The target was a DUF2845 domain-containing protein from Thiorhodovibrio, or possibly one domain of it, and the binder was an antibody Fv.

Target sequence: MNRHRRFMGAGTRLLLLVALWLGFTSGAWALRCGNHLVAEKDPSQKLVRYCGQPASVERLEDRRAVQAFDRQVGGYVTTFESIPYEIWTYNFGPQRFMMRITVREGLITRIESAGYGY

Starting Fv: VH: QVQLQESGPGLVKPSETLSVTCTVSGGSISSPIYLWGWIRQPPGKGLEWIGSITFKGDTFYNPSLKSRVTISVDTSKNQFSLKLSSVTAADTAVYYCARDDADPDFVPRNGDDDELNHWGQGTLVTVSS VL: DIQMTQSPSTLSASVGDSVTITCRASQSISSYLAWYQQKPGKAPKLLIYKASSLESGVPSRFSGSGSGTEFTLTISSLQPDDFATYYCQQKYNLLSTFGQGTKLEIK

Modelled complex:
Amino acid sequence: MNRHRRFMGAGTRLLLLVALWLGFTSGAWALRCGNHLVAEKDPSQKLVRYCGQPASVERLEDRRAVQAFDRQVGGYVTTFESIPYEIWTYNFGPQRFMMRITVREGLITRIESAGYGY
Amino acid sequence: QVQLQESGPGLVKPSETLSVTCTVSGGSISSPIYLWGWIRQPPGKGLEWIGSITFKGDTFYNPSLKSRVTISVDTSKNQFSLKLSSVTAADTAVYYCARDDADPDFVPRNGDDDELNHWGQGTLVTVSS
Amino acid sequence: DIQMTQSPSTLSASVGDSVTITCRASQSISSYLAWYQQKPGKAPKLLIYKASSLESGVPSRFSGSGSGTEFTLTISSLQPDDFATYYCQQKYNLLSTFGQGTKLEIK
């Protein structure tokens, strides 16, 4: 039974619609570290604070094509922008999944399981 | 609510292969948070863990049975199965399938604490000549 | 292999009693231990996970404690419905094992 019916005023209905449009996602994942949840879209500092240091950090880059106006050419040209990101790997022992955490601009963007640890 | 149902032949001859299938309904087998297991119980005796499988096919087997056990998953049918080869009378038991946590600290973002452990009703398999 | 030893094998008690069942692991399993209740002809039912966490819908008279190698299940103020067989299970290394069980009988 949904226990939130008490809060369904006009403002609440509007907020729910806005949340859907702002990219509310179902099925997002989290790590429980002690009594704390560290979830996708959280700051990466929360991982270190509650879950400790990762076993490894891999520093990577995305390359994205962007259009920029070039005054010498007199038109738009395709250039490439380098956007750094990191993959943090956690090993919590053989009874837990290893976790691969994608970190972009200080935010957790993806939490994936990577098989059982060691 | 998720439901697990065991099915298969209730009678198997010695030296043959015992086969039981677990059909999962009311939920998907394809989830990273679950481990799908087989447990057996000989009449009047205790529980013995046989093995388990993730939806991606990673298996974990009881070392005492490992040479005779194969566990498989078919995500398109929402089923997982047990095969136990070269059976004897000692393999007569109630066979249970069960769902459990794959990692108790890898959870949905909302932190849902709903019941993760669930057992089927069990099916008796008798090995008799 | 992690072996789980339960004691006692059989326990007689009366309604209203408090009882304790012990499970010992052959090596440390941290807190990765579960307790199950099984009634005749039924599948086991999870009572407690992670040694001390009560499963949803389980009465608060059930409690678990311990870590490492020694674990207890305590049932306070026994009810008629509590007479059953109890099993511990270790989940430490994915090669799970059950204790041999404790039958709780009415006196």
């Amino acid at each position: 039974m949904n226990r939130h019916r008490r809060f369904m005023g006009a403002g609440t209905r509007l907020l729910l619609l806005v949340a859907l449009w702002l990219g509310f996602t179902s099925g997002a994942w989290a790590l429980r570290c002690g009594n704390h949840l560290v979830a996708e879209k959280d700051p990466s500092q929360k991982l270190v604070r509650y879950c400790g240091q990762p076993a490894s950090v891999e520093r990577l880059e995305d390359r994205r094509a962007v259009q920029a106006f070039d005054r010498q050419v007199g038109g738009y040209v395709t250039t490439f922008e380098s956007i750094p990101y990191e993959i943090w790997t956690y090993n919590f022992g053989p009874q837990r999944f290893m976790m691969r955490i994608t970190v972009r601009e200080g935010l957790i963007t993806r939490i994936e399981s990577a098989g059982y640890g060691y | 609510q998720v439901q697990l149902q065991e099915s298969g032949p209730g009678l198997v001859k010695p030296s043959e292969t015992l086969s039981v299938t677990c059909t999962v309904s009311g939920g998907s087998i394809s989830s990273p948070i679950y481990l799908w297991g087989w447990i057996r119980q000989p009449p009047g005796k205790g529980l013995e863990w046989i093995g388990s499988i993730t939806f991606k096919g990673d298996t974990f087997y009881n070392p005492s049975l490992k040479s005779r056990v194969t566990i498989s998953v078919d995500t398109s049918k929402n089923q997982f199965s047990l095969k136990l080869s070269s059976v004897t009378a000692a393999d007569t038991a109630v066979y249970y399938c069960a769902r459990d946590d794959a990692d108790p600290d890898f959870v949905p973002r909302n932190g849902d604490d709903d019941e993760l452990n669930h057992w089927g009703q069990g099916t008796l398999v008798t090995v008799s000549s | 292999d992690i072996q789980m030893t339960q004691s006692p094998s059989t326990l007689s008690a009366s309604v209203g009693d408090s009882v304790t069942i012990t499970c010992r692991a052959s090596q440390s399993i941290s807190s990765y231990l579960a307790w199950y209740q099984q009634k005749p002809g039924k599948a086991p039912k999870l009572l407690i996970y992670k040694a001390s966490s009560l499963e949803s819908g389980v009465p608060s008279r059930f409690s678990g404690s311990g870590s490492g190698t020694e674990f207890t299940l305590t049932i306070s103020s026994l009810q008629p419905d509590d007479f059953a067989t109890y099993y511990c299970q270790q989940k430490y290394n994915l090669l799970s094992t059950f204790g041999q069980g404790t039958k709780l009988e009415i006196k």

The site comprised strand residues, including W29, A30, R32, F97, M99, I111 and S113, and loop residues, including A28, E40, Q95, R96 and Y116. CDR-H3 made most of the starting contacts. Antibody residues are marked heavy or light, unmarked residues belong to the target, and numbering is sequential along each chain.

All structures and effects on binding were inferred from computation, and none was measured. Each design was compared with the parent, the best sequence up to that point.

## Design 1

For binding to the target, the combination of heavy A102Y, D105Y and R109Y was predicted to be strongly detrimental. In the parent's CDR-H3, heavy A102 lay against F97, heavy D105 formed salt bridges with R32 and R96, and heavy R109 hydrogen-bonded to the backbone of A28 and E40. The variant could not be placed reliably. Lost charge pairing and added bulk were plausible causes, but the edits could not be separated.

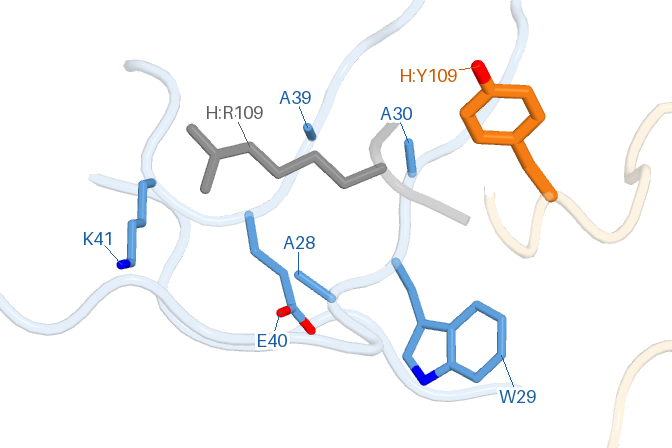
Heavy R109Y near target A28, A39, E40 and K41, overlaid on the parent's pose, with the old side chain gray, the new one orange and target residues blue. Each close-up shows one of several predicted models, with close polar atoms joined by dashes; the description keeps to bonds found in a majority of the models.

## Design 2

The heavy F106M variant was built from the unchanged parent and was predicted to be by far the weaker binder. The CDR-H3 phenylalanine had nestled among W29, F97, M99, I111 and S113, whereas the variant had no dependable pose. Methionine is also hydrophobic, so this largely apolar patch probably needed the shape of a rigid, flat ring.

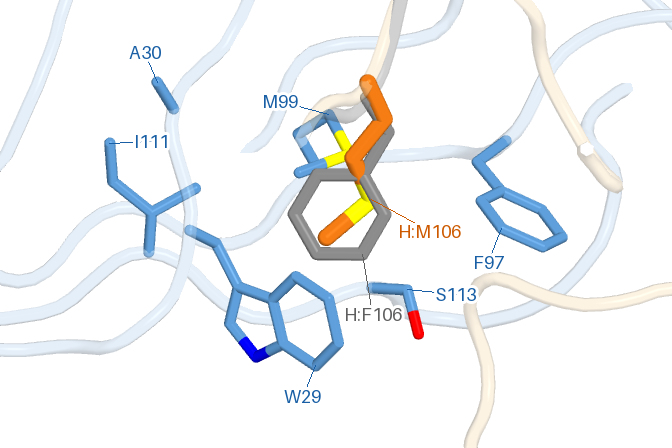
Heavy F106M with target W29, F97, M99, I111 and S113.

## Design 3

Predicted binding under light Y32H was severely impaired. The CDR-L1 tyrosine had rested against Q95 and hydrogen-bonded to it. With histidine the binding mode was uncertain, although the smaller, more polar ring may have lacked the reach and surface of tyrosine.

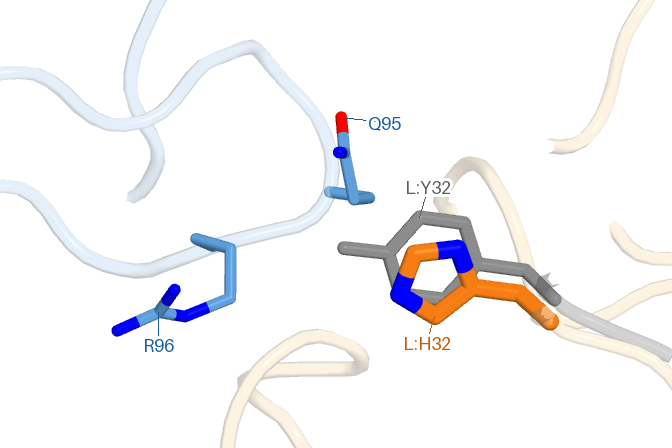
Light Y32H beside target Q95 and R96, overlaid on the parent's pose.

## Design 4

Heavy P104D was computed to be highly detrimental to binding, and no reliable complex emerged. The proline had hydrogen-bonded to R32 through its backbone, which aspartate could in principle also do. Its restraint on the shape of CDR-H3 may therefore have mattered more than an extra acid near the target's arginines.

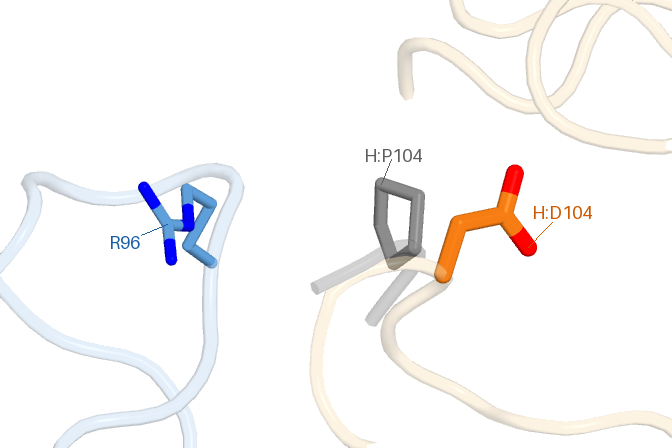
Heavy P104D beside target R96.

## Design 5

The variant carrying heavy D103S, heavy F106V and light Y32K was predicted to bind much more weakly than the parent. Its position on the target was unresolved. The edits removed the salt bridge from heavy D103 to R96, the ring beside W29 and F97, and the tyrosine that met Q95. Any of these losses could have contributed.

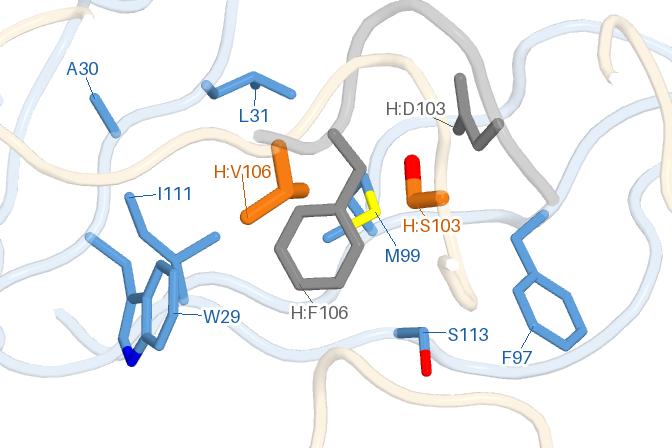
Heavy F106V and D103S with target W29, F97, M99, I111 and S113.

## Design 6

Modelled binding under heavy G111V was sharply impaired, leaving no trustworthy pose. This CDR-H3 glycine had only grazed L37, so lost contacts explained little. The loop may have needed a backbone conformation open to glycine but unfavorable for a β-branched residue.

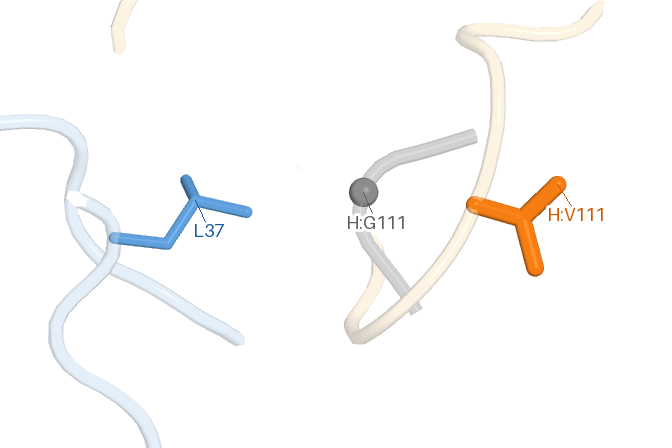
Heavy G111V beside target L37.

## Design 7

For binding to the target, heavy D103R was predicted to be very detrimental. The aspartate had lain against R96 and F97, forming a salt bridge with the former and a hydrogen bond to the backbone of the latter. The variant had no settled pose, but arginine would presumably have forfeited both bonds and brought a like charge toward R96.

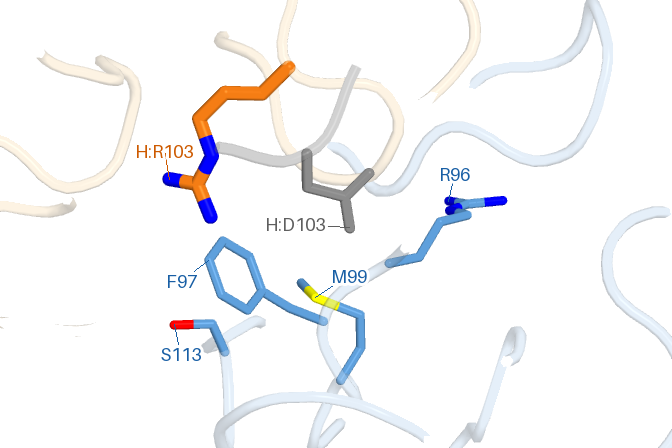
Heavy D103R with target R96, F97, M99 and S113.

## Design 8

The heavy I33R variant was predicted to be the stronger binder and became the parent. Both side chains at this CDR-H1 position lay against W29. Arginine can offer an indole ring a cation–π interaction as well as an aliphatic stem, which may have helped. An unfavorable approach of heavy R109 to K41 also disappeared.

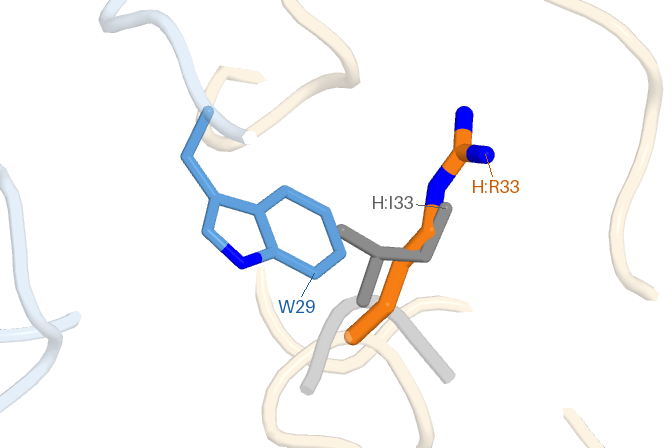
Heavy I33R beside target W29.

## Design 9

Binding under heavy D103W, added to the new parent, was predicted to be greatly impaired. Again the complex could not be modelled with confidence. Like serine and arginine before it, tryptophan removed the carboxylate that engaged R96 and the F97 backbone, suggesting that aromatic surface could not replace those polar bonds.

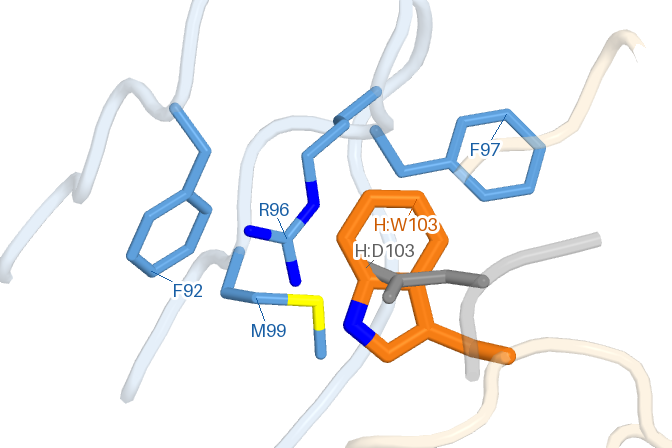
Heavy D103W with target F92, R96, F97 and M99.

## Design 10

Heavy P32I was predicted to be beneficial for binding and was carried forward alongside heavy I33R. Proline at this CDR-H1 position had contacted W29 alone, while isoleucine also reached F97 and S113. The branched hydrocarbon probably covered more of the apolar patch occupied by heavy F106.

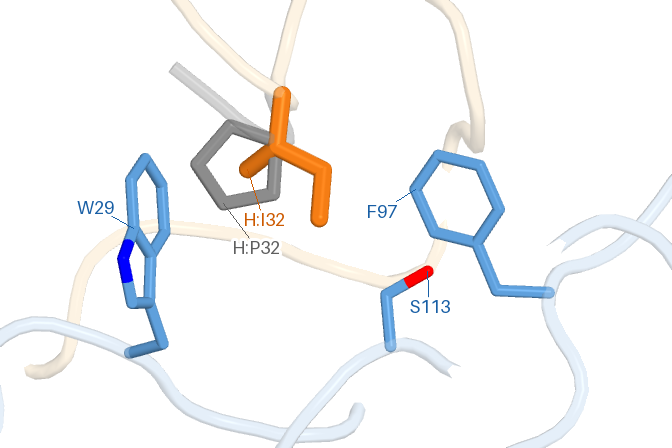
Heavy P32I with target W29, F97 and S113.

## Design 11

The variant combining heavy F60Y, D101L and R109K was computed to bind more strongly than the parent, and all three edits were retained. Heavy Y60 in CDR-H2 kept the contact with Y116, and heavy L101 in CDR-H3, like the aspartate it replaced, had no persistent partner on the target. Heavy K109 preserved the contacts with A28 and A39 and the hydrogen bonds to the A28 and E40 backbone.

The gains lay elsewhere: heavy P104 and light Y32 settled against R96, and the backbone of light Y92 hydrogen-bonded to it. The Fv may have seated more closely around this arginine, though no single edit could be credited.

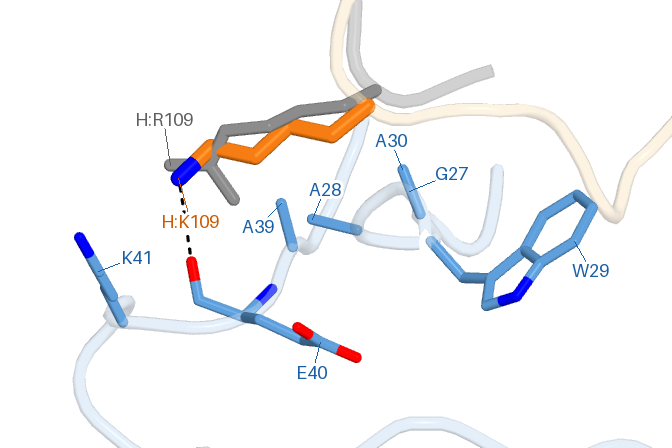
Heavy R109K with target A28, A39, E40 and K41.

## Design 12

Predicted binding under heavy I32K, Y60M and D113L was heavily impaired. Heavy K32 left F97, the isoleucine's remaining partner, and formed a salt bridge with E112, but close to the positive R110. Heavy M60 still met Y116, while heavy L113 in CDR-H3 gave up the salt bridge to R32.

Heavy A102 and D103 also lost their hydrogen bonds to Y116 and F97, respectively, and heavy D103 no longer lay against R96. New contacts from heavy L35 and T54 to F97, and from light N93 to Q95, apparently did not compensate.

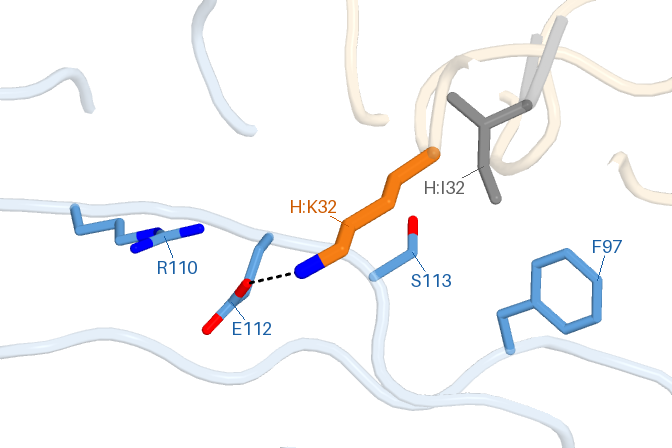
Heavy I32K with target F97, R110, E112 and S113.

## Design 13

For binding to the target, heavy I32G, Y60A and D113Y together were predicted to be detrimental. Heavy G32 only brushed F97, heavy A60 fell away from Y116, and heavy Y113 offered no lasting substitute for the salt bridge to R32. Each edit eroded a contact, so their shares were unclear, but the decline was smaller than in design 12.

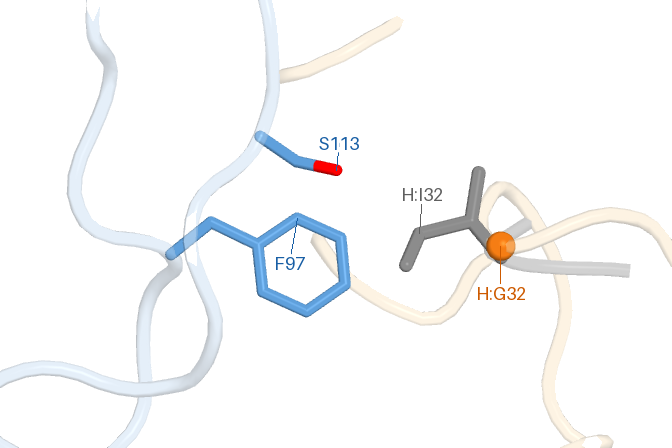
Heavy I32G with target F97 and S113.

## Design 14

The light S53T variant was predicted to bind about as well as the parent and was not adopted. Neither residue at this CDR-L2 position made sustained contact with the target, so the added methyl group probably had little to act on.

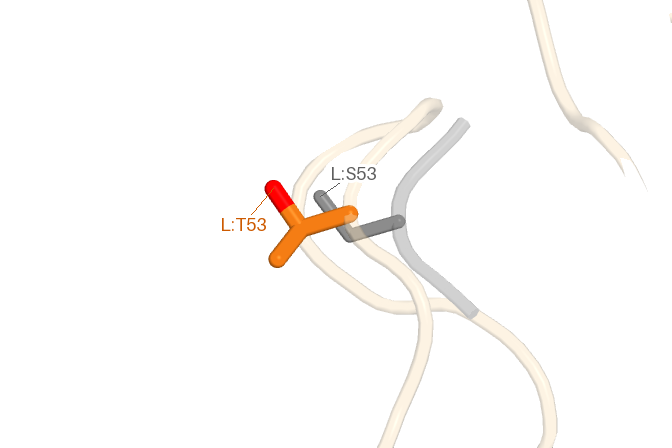
Light S53T, with no target residue near enough to be drawn.

## Design 15

Modelled binding under heavy I32L, Y60Q and F106Y was greatly impaired, and the parent was kept. Heavy L32 made only glancing contact with F97 and S113, and heavy Q60 lost Y116. Heavy Y106 stayed against W29, F97 and M99, traded S113 for A30 and I111, and hydrogen-bonded to the I111 backbone. Its hydroxyl may have been costly in this apolar setting, but the other two edits could equally have been responsible.

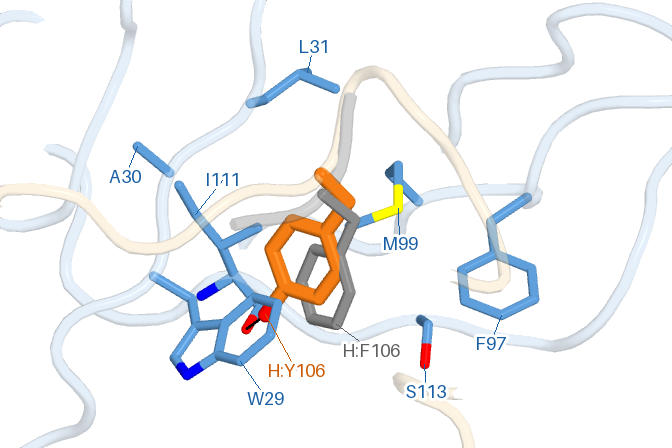
Heavy F106Y with target W29, A30, F97, M99 and I111.

## Overall best design

Design 11 was the best overall, with a confidently modelled interface and far better predicted binding than the starting Fv. It carried heavy P32I, I33R, F60Y, D101L and R109K, with the light chain unchanged.

Final Fv: VH: QVQLQESGPGLVKPSETLSVTCTVSGGSISSIRYLWGWIRQPPGKGLEWIGSITFKGDTYYNPSLKSRVTISVDTSKNQFSLKLSSVTAADTAVYYCARDLADPDFVPKNGDDDELNHWGQGTLVTVSS VL: DIQMTQSPSTLSASVGDSVTITCRASQSISSYLAWYQQKPGKAPKLLIYKASSLESGVPSRFSGSGSGTEFTLTISSLQPDDFATYYCQQKYNLLSTFGQGTKLEIK

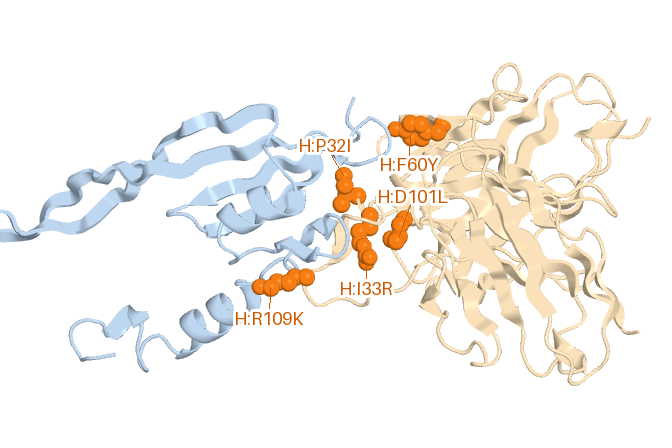
The final complex, with the target pale blue, the binder pale orange and side chains that differ from the start as orange spheres.

The predictions favored an interface centered on CDR-H3. Heavy F106 supplied an apolar ring for the patch around W29, F97 and M99, while acids at heavy 103, 105 and 113 paired with R96 and R32. Of these acids, only heavy D103 was tested alone. Heavy D105, V107 and K109 bonded backbone to backbone with R32, A30 and A28, and heavy P104 and G111 probably maintained the loop's shape.

Around this core, the predictions favored isoleucine at heavy 32 against F97, arginine at heavy 33 against W29, and tyrosine at light 32 by the Q95–R96 loop. An aromatic residue at heavy 60 facing Y116 was also preferred, although only on evidence from combined edits. They argued against removing the acids, replacing the heavy F106 ring, or altering that proline and glycine, and a new salt bridge or hydrogen bond did not rescue designs that lost established contacts.